User: The target is a WXG100 protein (proteins of 100 residues with WXG) from Eubacteriales, or one domain of it.

Target sequence: MAEITVNSEGLRSTAGVFEEVKKNIQTLLADIQNEMDNVKQNYKGEEADDLYNRFSQLSDDFEERGKVIQEYADFLKETADDWDRVGKDNAGDISGMETDA

Starting minibinder: MDKSPLKKALERIEKAEEFADELPEIAEKLRKVEDLPEGVNPDPEKFADMKKDFKKQKKDVKEEMEKEEKKEKKDDDD

Here is the predicted structure of the unmutated complex.
């Protein structure tokens, strides 16, 4: 079980996991596309076409969902940056300054 | 009939399902982290829907493989 640290590094690490999962699924979808092309070449008929079309829908749906995943990752990264600025400003009590924004 | 492409597709769908399953787990852990800004909580249900799509495709591929096996056995029963 991976722990998520409550700080900007933890948010950035979590964002990286989202991006890695997105990229891994994209790579697998490309591999599956190649196998589905082979199925269509080897299996002539409506059943093979239907299976191919259902995969095409899945792949298209994931393209949109992948954008959502990337938006969350980008949001986490920007939140981590904002967190650092806010946290450094508040934690700037070490120097008593909140001005390195 | 060569079922290798269907078997290879099934393996990759299963791996994609495993990766998609990681997303709701991480989102749930992120929701439990205290002191996060309000906008940081990703919706685990949205990622769980991604897993459902891969489960459907996995089922469709398995059904096609089973149909080909039943056709073979039915022809042999003559």
């Amino acid at each position: 079980m991976a722990e998520i640290t409550v700080n900007s590094e933890g948010l950035r690490s979590t964002a990286g996991v989202f991006e890695e999962v997105k990229k891994n699924i994209q790579t697998l979808l490309a591999d599956i596309q190649n196998e589905m092309d082979n199925v269509k070449q080897n299996y002539k008929g409506e059943e093979a076409d239907d299976l191919y079309n259902r995969f095409s829908q899945l792949s298209d749906d994931f393209e949109e969902r992948g954008k959502v995943i990337q938006e969350y990752a980008d949001f986490l990264k920007e939140t981590a940056d904002d967190w650092d600025r806010v946290g450094k400003d508040n934690a700037g009590d070490i120097s008593g300054m909140e001005t390195d924004a | 009939m060569d079922k290798s492409p269907l078997k290879k597709a099934l393996e990759r769908i299963e791996k994609a399902e495993e990766f998609a399953d990681e997303l709701p787990e991480i989102a749930e852990k992120l929701r439990k982290v205290e002191d996060l800004p309000e906008g940081v909580n990703p919706d685990p249900e949205k990622f769980a829907d991604m897993k459902k799509d891969f489960k459907k495709q996995k089922k469709d591929v398995k059904e096609e493989m089973e149909k080909e096996e039943k056709k073979e056995k039915k022809d042999d029963d003559d």

Every structure and binding outcome here is computed, and nothing is measured.

Are the binder mutations F47->W and F54->L a gain-of-affinity pair?

Expert: In helix 2, F47 rests on target F18 and I69, and F54 on target I25, L29 and L58. Predicted affinity falls sharply, and no reliable pose emerges. These hydrophobic patches may need phenylalanine's shape, though either mutation could be responsible.

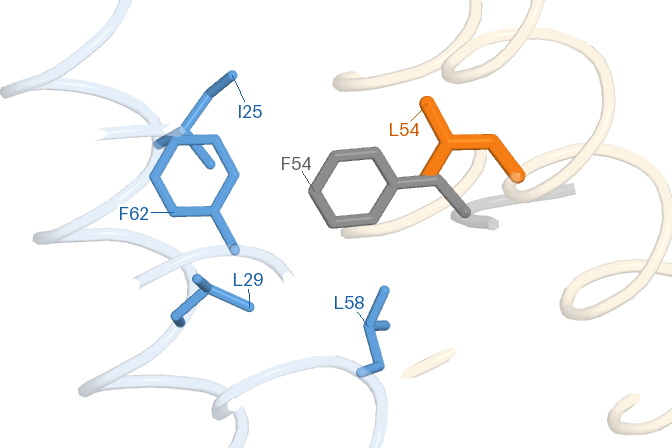
F54->L near target I25, L29 and L58, with the old side chain gray, the new one orange and target residues blue. These views use one predicted model apiece and draw its polar contacts as dashes; the text counts only contacts that most of the models share.

User: With A9->E and Q57->S, does the binder hold on any differently?

Expert: A9, in helix 1, grazes target I32, E35 and M36, while Q57, in helix 2, meets target F55 and L58. The mutant is predicted to lose much of its hold, and its placement is uncertain. Glutamate may crowd a tight spot and repel target E35.

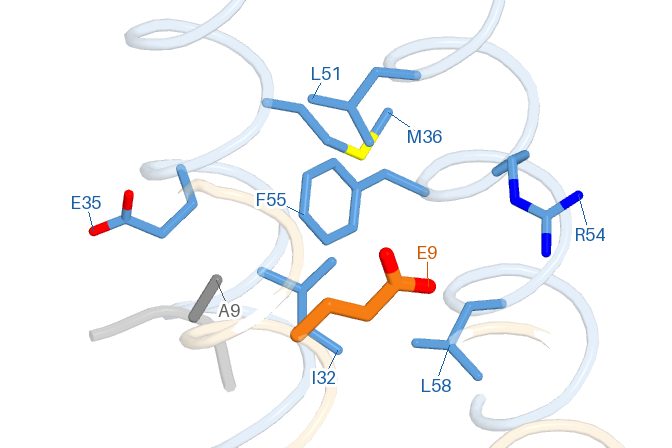
A9->E near target I32, E35 and M36.

User: How would E22->R, L23->G, L30->E and G39->H change engagement?

Expert: In helix 1, E22 touches target V21, L23 target F18, V21 and I69, and L30 target I4 and L76. Loop residue G39 skims target F75. Modelled engagement weakens greatly, with no dependable pose. Losing both leucines probably strips away hydrophobic packing, and glycine may loosen the helix.

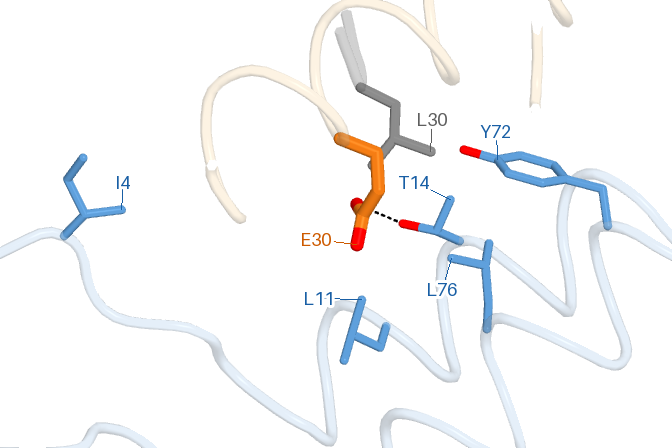
L30->E near target I4, Y72 and L76.

User: Would I26->V, E34->Q and G39->S disrupt binding?

Expert: I26, in helix 1, lies against target V17 and F18. In the loop, E34 has no lasting contact and G39 brushes target F75. Yes, predicted binding suffers, and the pose is unresolved. Valine may be too short to fill isoleucine's place.

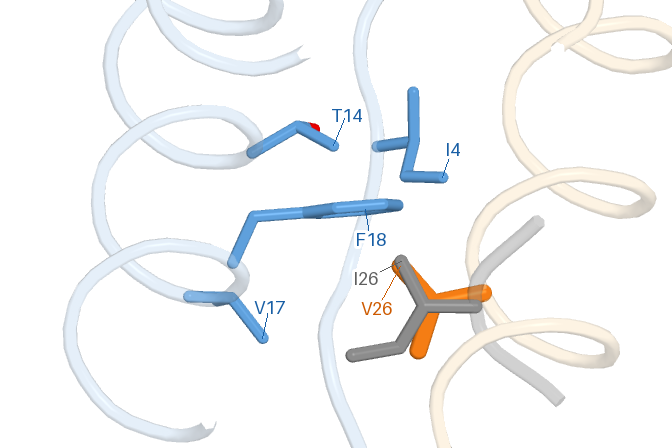
I26->V near target V17 and F18.

User: Would P5->I, L6->F, I26->V and D35->A make a stronger or weaker binder?

Expert: Early in helix 1, P5 touches target N38 and V39, and L6 target V39. I26 meets target V17 and F18, and loop residue D35 grazes target V6 and W83. The prediction is weaker, without a clear pose. I26->V again accompanies a loss, but its share cannot be separated.

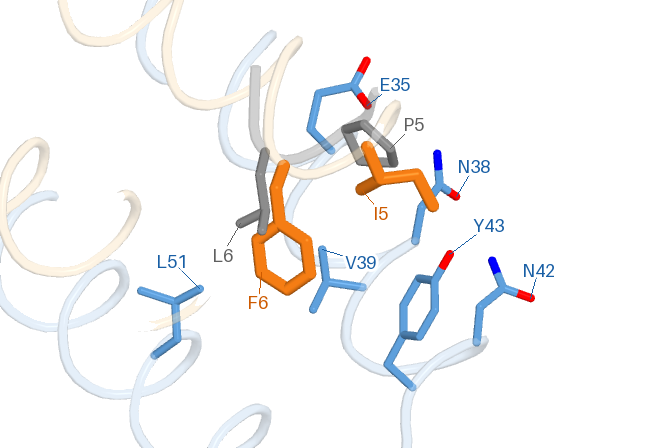
P5->I and L6->F near target N38, V39 and Y43.

User: Any binding penalty from E22->Y, P37->A and E64->D?

Expert: E22 touches target V21, and loop residue P37 target T79 and W83. E64, in helix 2, meets target L51 near the like-charged target E47. Yes, a large predicted penalty, with no trustworthy pose. Removing proline may cost the loop both packing and rigidity.

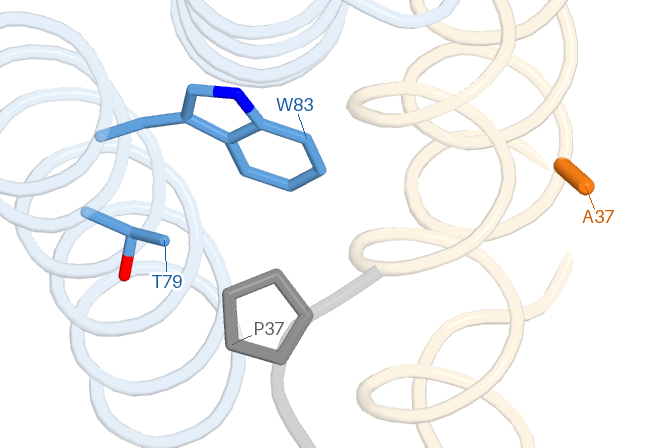
P37->A near target T79 and W83.

User: Do V33->F and E68->Y raise affinity?

Expert: V33, in the loop, contacts target V6, and E68, in helix 2, target Y43. No, computed affinity drops steeply, and the new contacts are uncertain. Either aromatic ring might be too bulky for its site.

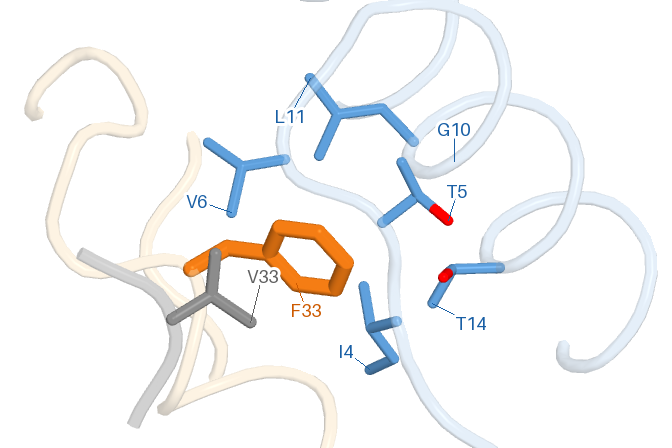
V33->F near target I4, V6 and L11.

User: If we swap in M50->Y and D53->A, does the hold change?

Expert: In helix 2, M50 lies on target R65 and I69. D53 touches target L58 and forms a salt bridge with target R65, close to the like-charged target D61. The predicted hold is far poorer, with no settled pose. Alanine cannot keep the bridge, and tyrosine may overfill the neighboring site.

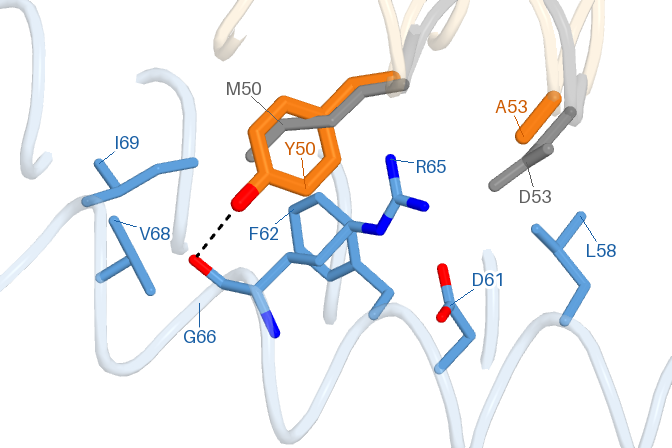
M50->Y and D53->A near target L58, D61, R65 and I69.

User: What do V40->D and K46->E do to engagement?

Expert: Loop residue V40 rests on target F75 and T79, and K46, in helix 2, grazes target R65 and V68. Predicted engagement strengthens, making this mutant the running best. D40 has no steady contact and E46 still only grazes the same pair, so packing does not explain the gain. A negative charge may suit target R65 better than lysine does.

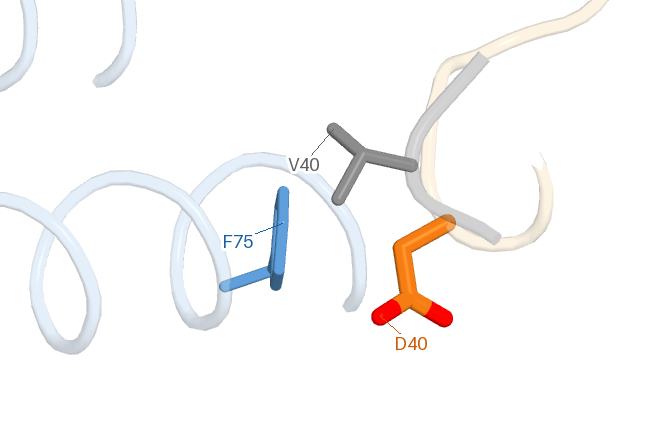
V40->D near target F75.

User: Would adding P5->I and A16->L disrupt binding?

Expert: P5 touches target N38 and V39, and A16, further along helix 1, target L28. Yes, modelled binding is severely disrupted, leaving no reliable pose. P5->I recurs in a losing mutant, so proline may suit the start of this helix, though A16->L could also contribute.

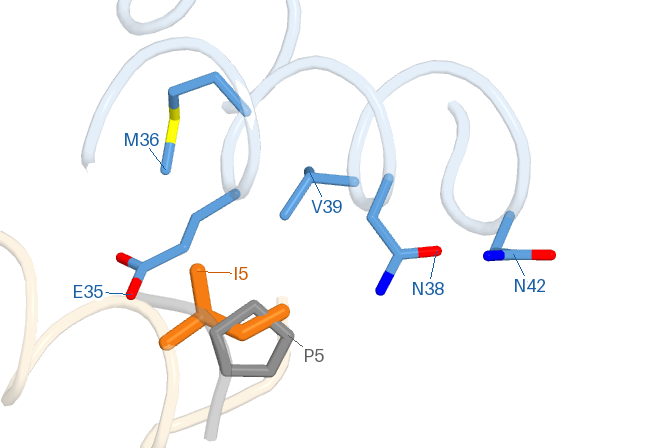
P5->I near target E35, N38 and V39.

User: Is the binder stronger or weaker with R12->H, F19->R and K29->S?

Expert: All are in helix 1. R12 contacts target L28, D31 and I32, with a salt bridge to that aspartate. F19 covers target V21, N24, I25 and L28, and K29 target M1 and I4. Neither: predicted binding is comparable, and the running best stays.

H12 keeps the packing without the bridge. R19 leaves target L28 but pairs with target E20 and hydrogen-bonds to target N24, while S29 bonds to the backbone of target A2. The new polar contacts may offset the losses.

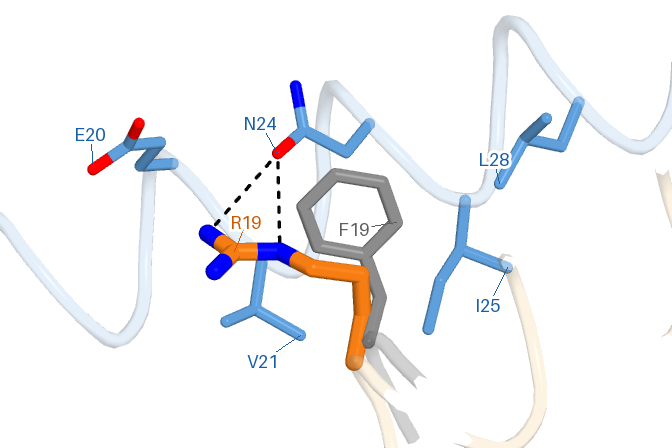
F19->R near target E20, V21 and N24.

User: Is there a penalty for D2->L, R12->H and M50->I?

Expert: D2, near the N-terminus, has no stable contact. R12 meets target L28, D31 and I32, and M50 now touches target F62 and R65. None; it is a predicted bonus, and all three join the running best.

L2 reaches target Y43, I50 adds target I69, and H12 again packs without the bridge. Elsewhere, binder D35 pairs with target K88, while binder L6 leaves target Y43. The hydrophobic contacts of L2 and I50 plausibly help.

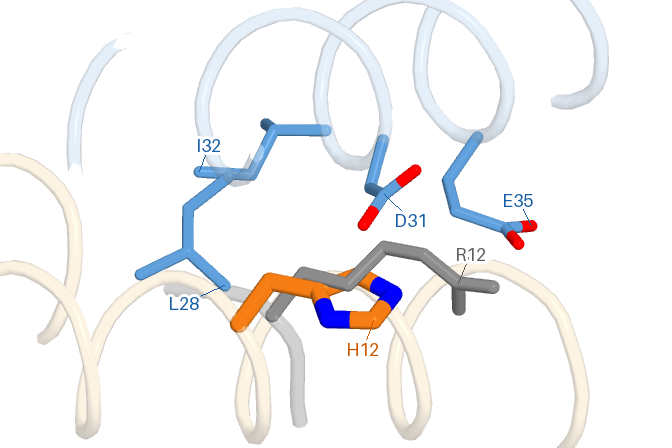
R12->H near target L28, D31 and I32.

User: Are E38->Q, D40->K and N41->M gain-of-affinity mutations?

Expert: In the running best's loop, E38 has no lasting contact, D40 now touches target F75, and N41 skims target Y72 and F75. Yes, predicted affinity improves, and all three carry forward.

M41 settles against both rings, K40 stays on target F75, and Q38 remains free. Binder A27, L36 and P42 gain target Y72, W83 and E71, respectively. Methionine's flexible, nonpolar chain probably suits this aromatic patch, though its effect is not isolated.

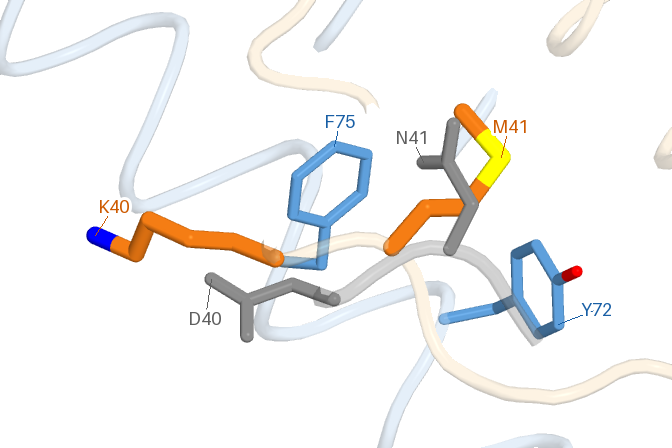
N41->M and D40->K near target Y72 and F75.

User: Does the binder hold on differently with P5->I, H12->I and Q57->G?

Expert: P5 contacts target N38 and V39, H12 target L28, D31 and I32, and Q57 target F55 and L58. Yes, it is predicted to lose hold. Both isoleucines keep the old contacts, and I5 adds target E35, but G57 only brushes target F55. Lost packing and a more flexible helix 2 are plausible causes.

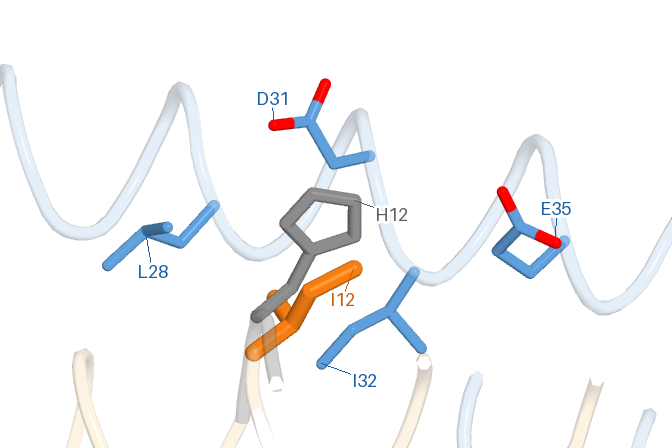
H12->I near target L28, D31 and I32.

User: How would A9->L, I13->T, A27->I and L36->T affect engagement?

Expert: In helix 1, A9, I13 and A27 touch target E35, I32 and Y72, respectively. Loop residue L36 meets target L11 and W83. Computed engagement is much weaker, with no convincing pose. Enlarging the alanines may crowd the interface, while the threonines offer less hydrophobic surface.

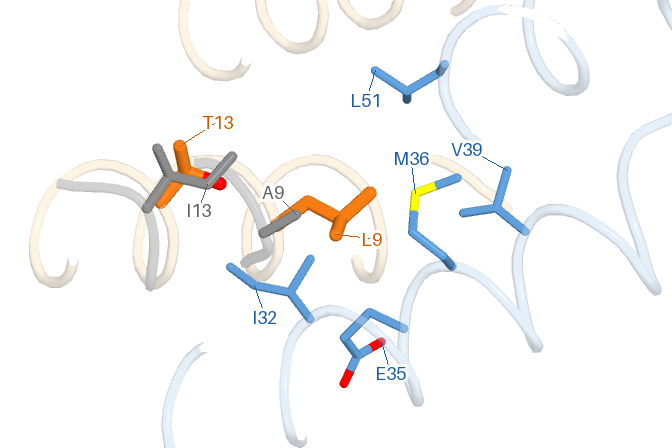
A9->L and I13->T near target I32, E35 and M36.

User: Would M1->S, A16->L, K32->A and D60->N disrupt binding?

Expert: The binder's terminal M1 and helix 1 residue K32 lack steady contacts. A16 touches target L28, and D60, in helix 2, forms a salt bridge with target R54. No, predicted binding is enhanced, and this becomes the running best.

L16 spans target I25, L28 and L29, S1 makes a backbone hydrogen bond to target Y43, and N60 rests on target R54 without the bridge. Leucine probably fills spare hydrophobic space. That points toward P5->I in the earlier loss with A16->L, although the surrounding sequence differs.

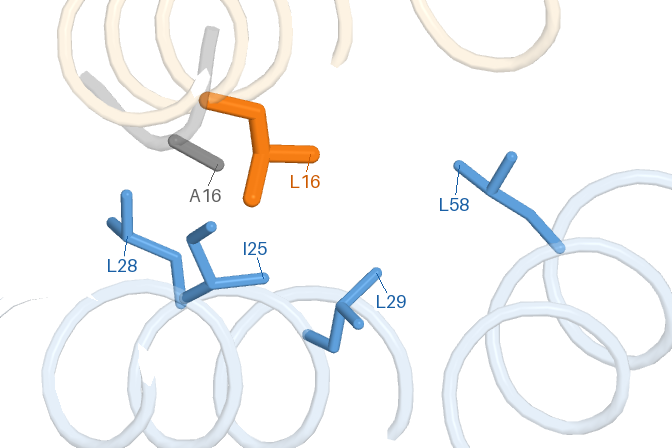
A16->L near target I25, L28 and L29.

User: Any penalty from L30->Y, P37->E, E46->Q and I50->N?

Expert: L30 nestles among target I4, F18, Y72 and L76, and P37 lies on target F75 and T79. E46 touches target V68, and I50 target F62, R65 and I69. Yes, a heavy predicted penalty, and the pose is uncertain. Tyrosine may not fit leucine's pocket, and polar residues at binder positions 37 and 50 probably weaken nonpolar packing.

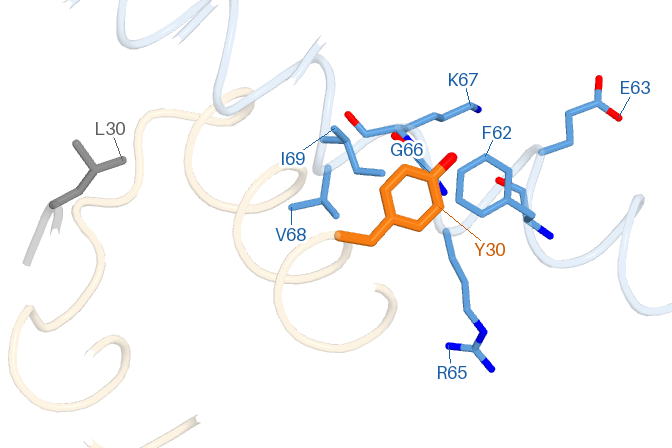
L30->Y, shown with target F62, R65, V68 and I69.

User: Which design is best overall, and what does this target want from a binder?

Expert: The best is the mutant that adds M1->S, A16->L, K32->A and D60->N, predicted to bind far better than the start, with a confidently modelled interface. Relative to the start, it also carries D2->L, R12->H, E38->Q, V40->K, N41->M, K46->E and M50->I.

Its sequence: SLKSPLKKALEHIEKLEEFADELPEIAEKLRAVEDLPQGKMPDPEEFADIKKDFKKQKKNVKEEMEKEEKKEKKDDDD

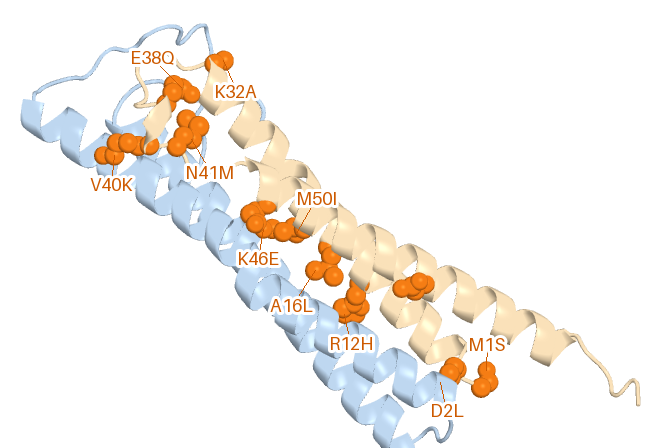
The whole final complex, with the target pale blue, the binder pale orange and side chains that differ from the start as orange spheres.

The predictions favor a long hydrophobic face, though mutations always come in groups, so individual roles are inferred. Binder L16 and F54 cover the patch around target I25, while binder L23, I26, L30, F47 and I50 cover the region around target F18 and I69. In the loop, nonpolar L36, P37 and M41 suit the surface formed by target Y72, F75 and W83, and binder L2 adds packing on target Y43.

Around that face, they favor complementary charges, with binder D35 near target K88 and binder D49 and D53 near target R65. Binder positions 12, 19 and 40 appear more tolerant, and the salt bridges from positions 12 and 60 seem dispensable.

They also favor keeping proline at binder position 5, a small residue at 9 and glutamine at 57. They disfavor shrinking the central hydrophobic side chains or making them polar, and putting larger aromatic rings at 30, 33, 47 or 50.